Interviewer: The target is a bacterial response regulator: MTPKKVLIIDDEVDLVETIRFPLELEGFRVLAAYNGEEGLSQARNEHPDLILLDLMLPKLDGYKVCRLLKFDERYKHIPIFMLTAKTQEKDKILGKETGADEYFTKPFDIDELIAKIKSNLSI

The starting nanobody is: QLQLVESGGGLVQAGGSLRLSCTASGSTRYMGWFRQGPGKEREFVAVIYVGSGSTAYVDSVKGRFTISRDNAKNTLYLQMNSLKSEDTAVYYCAAIPKEPGQYILYWGKGTRVTVSS

Predicted structure:
Amino acid sequence: MTPKKVLIIDDEVDLVETIRFPLELEGFRVLAAYNGEEGLSQARNEHPDLILLDLMLPKLDGYKVCRLLKFDERYKHIPIFMLTAKTQEKDKILGKETGADEYFTKPFDIDELIAKIKSNLSI
Amino acid sequence: QLQLVESGGGLVQAGGSLRLSCTASGSTRYMGWFRQGPGKEREFVAVIYVGSGSTAYVDSVKGRFTISRDNAKNTLYLQMNSLKSEDTAVYYCAAIPKEPGQYILYWGKGTRVTVSS
Repeated sequence: MTPKKVLIIDDEVDLVETIRFPLELEGFRVLAAYNGEEGLSQARNEHPDLILLDLMLPKLDGYKVCRLLKFDERYKHIPIFMLTAKTQEKDKILGKETGADEYFTKPFDIDELIAKIKSNLSI
Repeated sequence: QLQLVESGGGLVQAGGSLRLSCTASGSTRYMGWFRQGPGKEREFVAVIYVGSGSTAYVDSVKGRFTISRDNAKNTLYLQMNSLKSEDTAVYYCAAIPKEPGQYILYWGKGTRVTVSS
């Protein structure tokens, strides 16, 4: 049985590794990218089952990463959860226009995030 | 502020064994080990959930390394068997505090493991 893969695209290394611990214990395989260009490349090549995507990324911002994946028939099926410090209504509207599936505001409850990931992946 | 103190690193011959320890200054929810080899990025090694004792490992150490914890001593262990030269690294203890809303990963200062041929 192949574990579900979660790609985390976020330049905050400590946050990525904080999320990794509970995901690995739930049986997920965790992939990490620390900028938008690396994240987009891994999303296309590694076939993750779900992506956690920060909006404020170096090189290629999270809105552009989300748009590039969601408006491409090859990748639009991959659920994308945005992680962001931005809470304004315009940021949530823009996220929906790019096709993001969920929004989580930093700081977030890791148990809630994991529960939502499992619910989205029907596990 | 959670503090983590590692010990048990040293020089060991390939095929040998070594046991690392990490003592935490407060209650933890998750504890684990990472390592960073010469010229390499830091990598996840193993994690334990303090509540149930559930564990997970990176594939390269499965069957050779065992993570465990002594609740009475608030101490995390990593038993490393069948050591290989590629296991040479600084090993870091890491933990997430038990308190809800404190999803901050704390790091120890590391303990060096050198595996010689």

All structures and binding outcomes here are computed, not measured.

What does the binder mutation Y30W do in the first round?

Designer: Y30 rests against the target's F21, P22 and L25. The mutation is predicted to weaken binding greatly. No reliable pose emerges, so I can only suspect that the larger ring is hard to fit in this sequence.

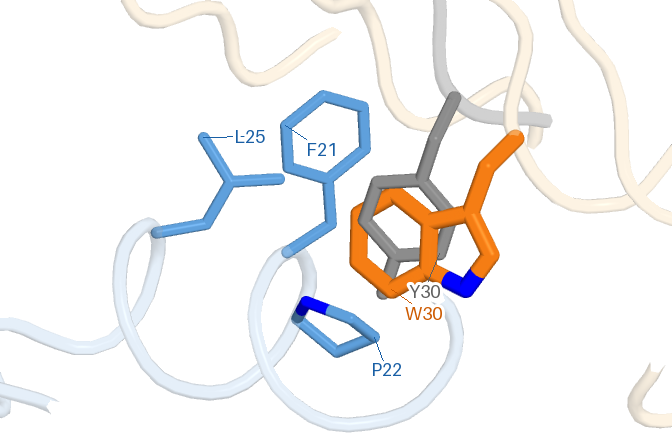
Y30W beside target F21, P22 and L25, with the old side chain gray, the new one orange and target residues blue. Throughout, dashed lines are the polar contacts of just the one model drawn; the text counts only contacts that most of the models share.

Interviewer: What about V47I?

Designer: V47 contacts target F21 and L25. Isoleucine comes out behind the starting design in the prediction. The binder cannot be placed with confidence; perhaps the extra carbon crowds a snug contact.

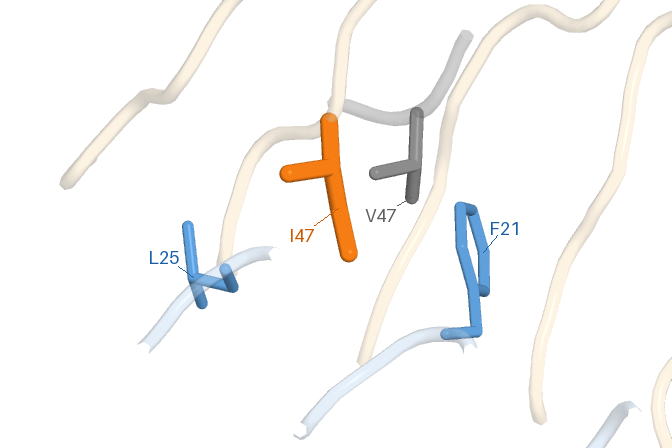
V47I with target F21 and L25.

Interviewer: And Y49D?

Designer: Y49 only grazes target L25. Aspartate brings a large predicted gain, and this variant becomes the baseline. D49 also just grazes L25, so the contacts don't explain it. Removing a bulky ring that contributes little may give its neighbors room.

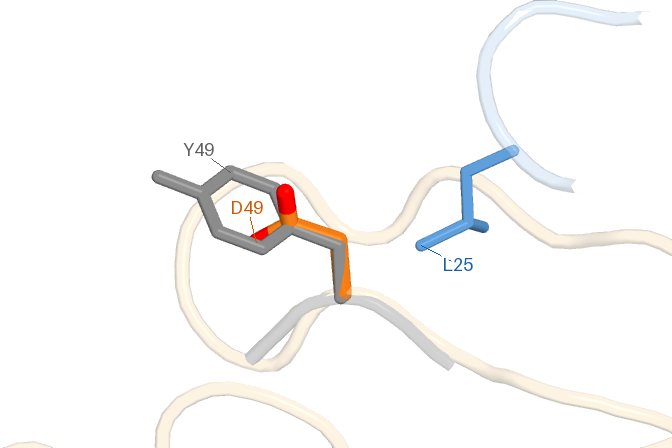
Y49D beside target L25.

Interviewer: With D49 in place, how do Y30L and T55W fare together?

Designer: Y30 lies against target F21, P22 and L25, while T55 brushes L25. The modelled interaction gets weaker. Both new residues keep those contacts, and binder Y103 reaches target D111, but binder A56 loses target L25 and binder I96 loses target T18. The binder may sit differently, though neither mutation can be singled out.

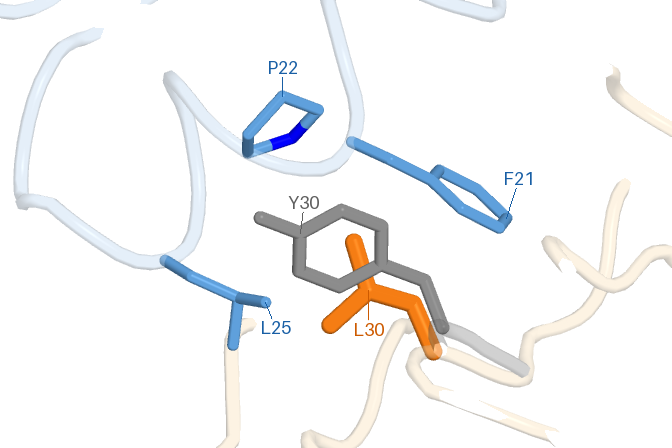
Y30L with target F21, P22 and L25.

Interviewer: What happens with R29K?

Designer: The binder's R29 forms a salt bridge with target D111. Predicted binding is about the same, and the baseline keeps arginine. Lysine retains the charge but makes no lasting target contact, suggesting that this baseline depends little on the bridge.

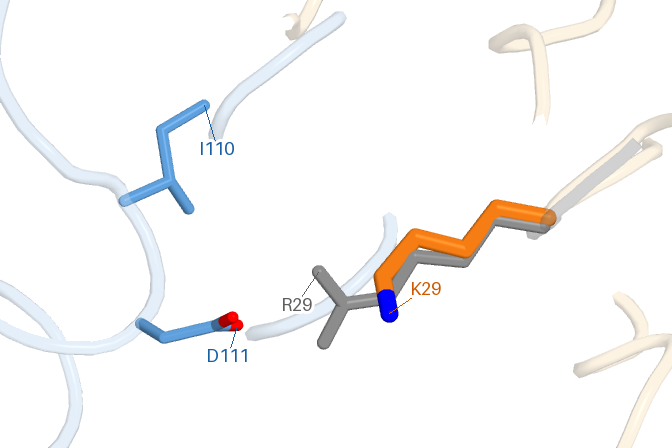
R29K near target I110 and D111.

Interviewer: And R29Y combined with Y30V?

Designer: These replace the binder's bridge to target D111 and its ring against target F21, P22 and L25. The pair is predicted to diminish binding sharply, and it yields no trustworthy pose. Losing the bridge is tolerated in the previous round, so I suspect the small valine, but the new tyrosine could also interfere.

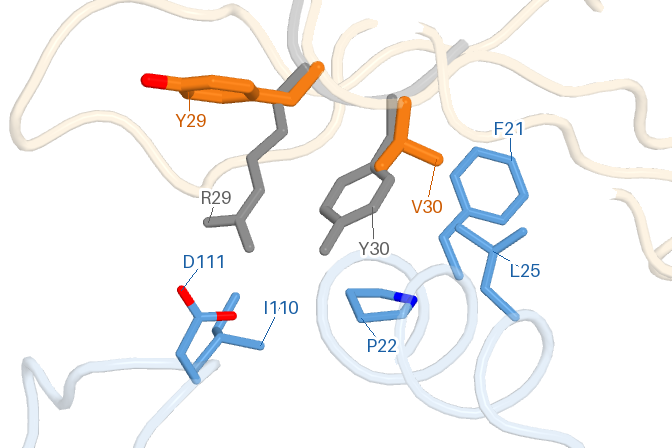
Y30V and R29Y with target F21, P22, L25, I110 and D111.

Interviewer: What does Y30A do by itself?

Designer: It removes that same ring from target F21, P22 and L25, and the predicted loss is large. Alanine only skims F21 and L25. As in the leucine variant, binder Y103 picks up target D111, while binder A56 and I96 lose target L25 and T18, respectively. A methyl group seems too small to cover this hydrophobic patch.

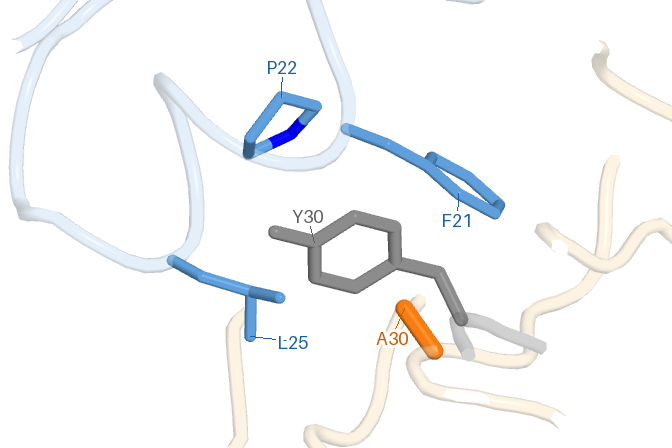
Y30A with target F21, P22 and L25.

Interviewer: How about G32P?

Designer: G32 scarcely reaches target F21. The prediction is essentially level, so glycine stays. Proline does press against F21, and binder Y103 gains a hydrogen bond to the backbone of target T18. However, binder F34 loses target F21, and binder F44 loses target R20 and E24. The changes may cancel out.

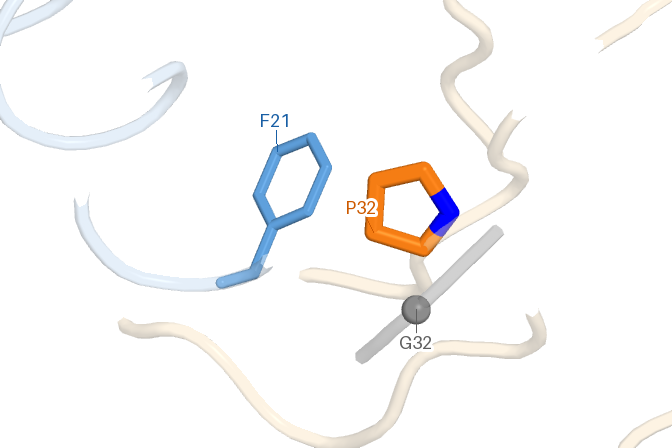
G32P beside target F21.

Interviewer: What comes of A56M?

Designer: A56 nestles against target E24 and L25. With methionine, the modelled interaction gets much weaker. M56 keeps only E24, which binder F44 now loses, although binder Y103 gains a hydrogen bond to the target's T18 backbone. The long side chain probably holds apart surfaces that alanine lets meet.

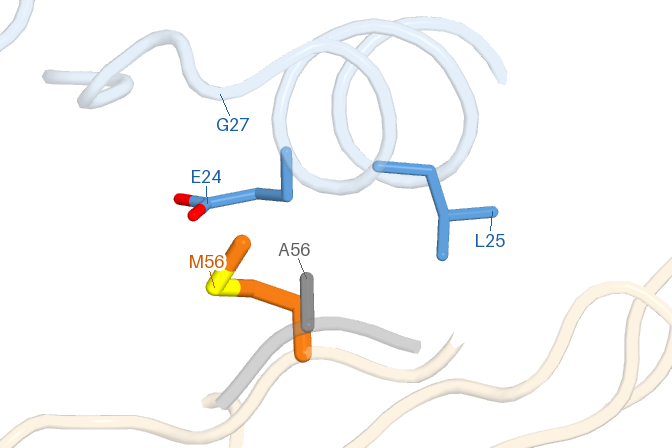
A56M with target E24, L25 and G27.

Interviewer: How does Y30W fare on the baseline carrying D49?

Designer: Y30 still contacts target F21, P22 and L25. This time tryptophan is predicted to strengthen binding, and it joins D49 in the baseline. W30 keeps all three contacts, though binder A56 loses target L25. Its broader ring may cover the patch better. Only binder position 49 differs from the first round's variant, so tyrosine there may leave tryptophan too little room near target L25.

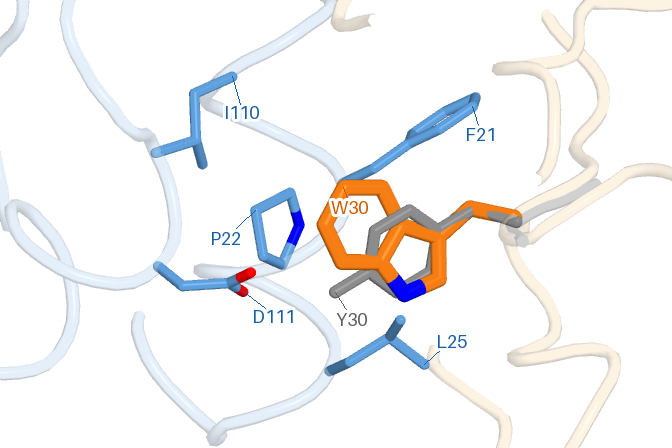
Y30W with target F21, P22, L25, I110 and D111.

Interviewer: And R29K, now alongside W30?

Designer: Binder R29 again bridges to target D111. Here lysine gives a predicted loss. As before, it finds no stable partner. Arginine reaches farther and can form more hydrogen bonds, which may matter more beside W30, though the contacts don't show why.

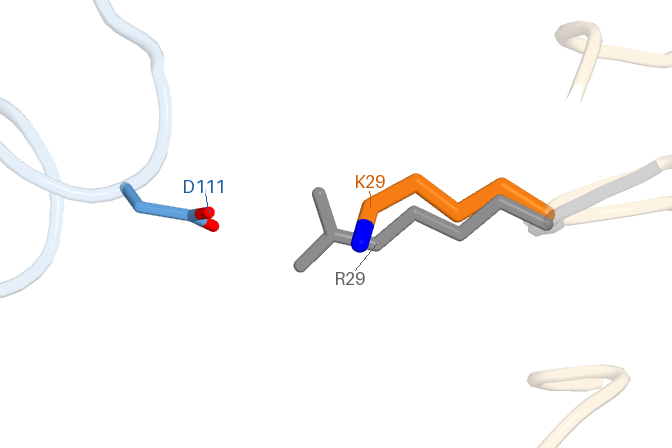
R29K beside target D111.

Interviewer: What about S54T with A94Y?

Designer: In this baseline, S54 lightly touches target L25, and A94 lightly touches target F21. The pair comes out far behind in the prediction. Both new residues pack against those partners, and binder A56 regains target L25. But three contacts disappear: binder W30 with target F21, binder D49 with target L25, and binder L105 with target E17. Tyrosine may displace its neighbors, though this round cannot separate the mutations.

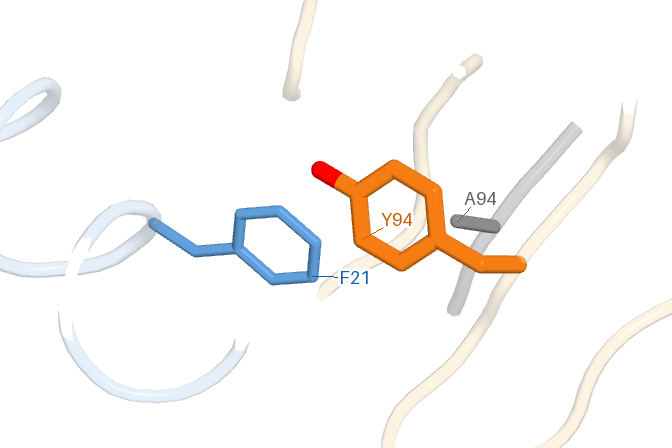
A94Y beside target F21.

Interviewer: How does D49L do?

Designer: D49 by now sits against target L25. Leucine is predicted to weaken binding severely, and no dependable pose remains. Pairing two leucines sounds natural, yet both leucine and tyrosine trail aspartate here. The position seems to prefer something short and polar, or perhaps the charge itself.

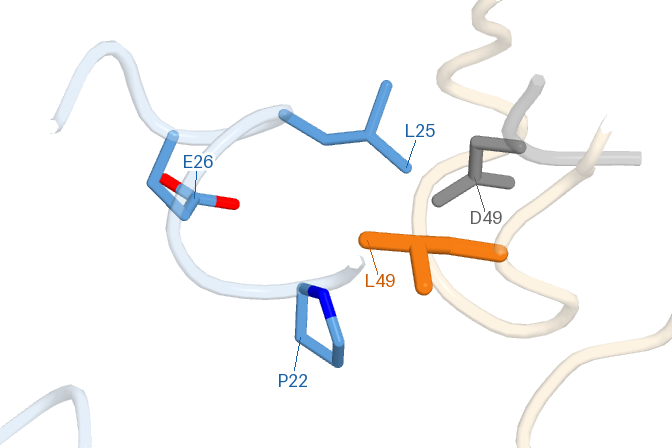
D49L with target P22, L25 and E26.

Interviewer: And A94M alone?

Designer: A94 makes only glancing contact with target F21. Methionine produces a large predicted loss. It packs against F21, while target L25 trades its contact with binder D49 for one with binder A56. The tyrosine variant shows the same trade, suggesting that bulk at position 94 shifts how the binder sits. An added contact need not improve the overall fit.

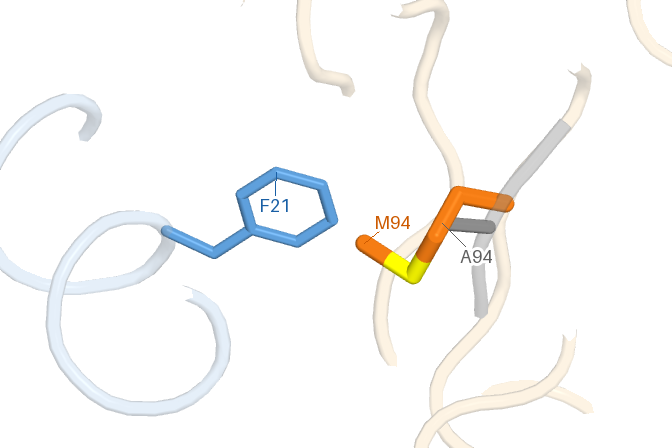
A94M beside target F21.

Interviewer: What do D49P and L105W do together?

Designer: D49 contacts target L25, and L105 lies against target E17. The modelled interaction gets far weaker, with no pose certain enough to interpret. Proline could strain the backbone, or tryptophan could crowd the target helix; either or both may be responsible.

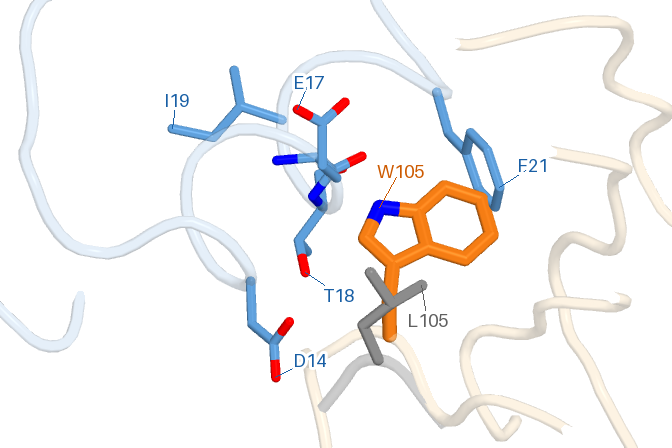
L105W, with the variant laid onto the earlier design's pose, near target D14, E17, T18, I19 and F21.

Interviewer: How about I96P with Y103K?

Designer: I96 rests on target T18 and F21. Y103 hydrogen-bonds to target D109 and D111 and lies against D109 and I110. The pair is predicted to boost binding and enters the baseline. P96 keeps both contacts, while K103 has no steady partner. Binder I104 now meets target D14 and L15, and binder A56 regains target L25 as binder D49 loses it, so that trade alone need not be harmful. Proline may reshape the loop, and lysine may suit the acidic surroundings, but neither can be credited separately.

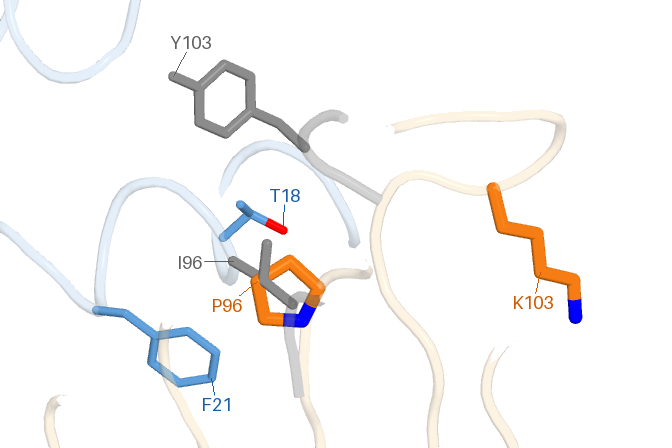
Y103K and I96P, with the old binder laid onto the new pose, near target T18 and F21.

Interviewer: Which design ranks highest overall?

Designer: The one carrying Y30W, Y49D, I96P and Y103K. It comes out far ahead of the start in the prediction, with a confidently modelled interface. Its sequence is: QLQLVESGGGLVQAGGSLRLSCTASGSTRWMGWFRQGPGKEREFVAVIDVGSGSTAYVDSVKGRFTISRDNAKNTLYLQMNSLKSEDTAVYYCAAPPKEPGQKILYWGKGTRVTVSS

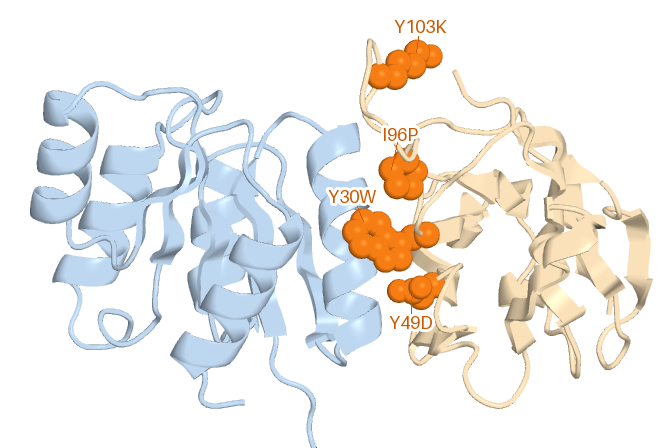
The whole final complex, with the target pale blue, the binder pale orange and side chains that differ from the start as orange spheres.

Interviewer: What does this target want from a binder?

Designer: The predictions favor hydrophobic cover for the target's helical face around F21 and L25. Binder position 30 suits a large aromatic: W30 spans target F21, P22, L25 and I110, but it is favored with aspartate at binder position 49 and disfavored with tyrosine there. Binder F34, F44, V47 and P96 also surround target F21, while the small binder A56 fits against target E24 and L25.

Farther along, binder I104, L105 and W107 cover target D14, L15 and E17, with hydrogen bonds from W107 to target D14 and, through backbone, between I104 and target T18. Salt bridges join binder R29 to target D111, and binder D59 to the target's own R29.

The predictions favor keeping arginine at binder position 29 once W30 is present. They argue against shrinking position 30, putting leucine or tyrosine at 49, or adding bulk at 47, 56 or 94, even where a larger side chain would touch more of the target.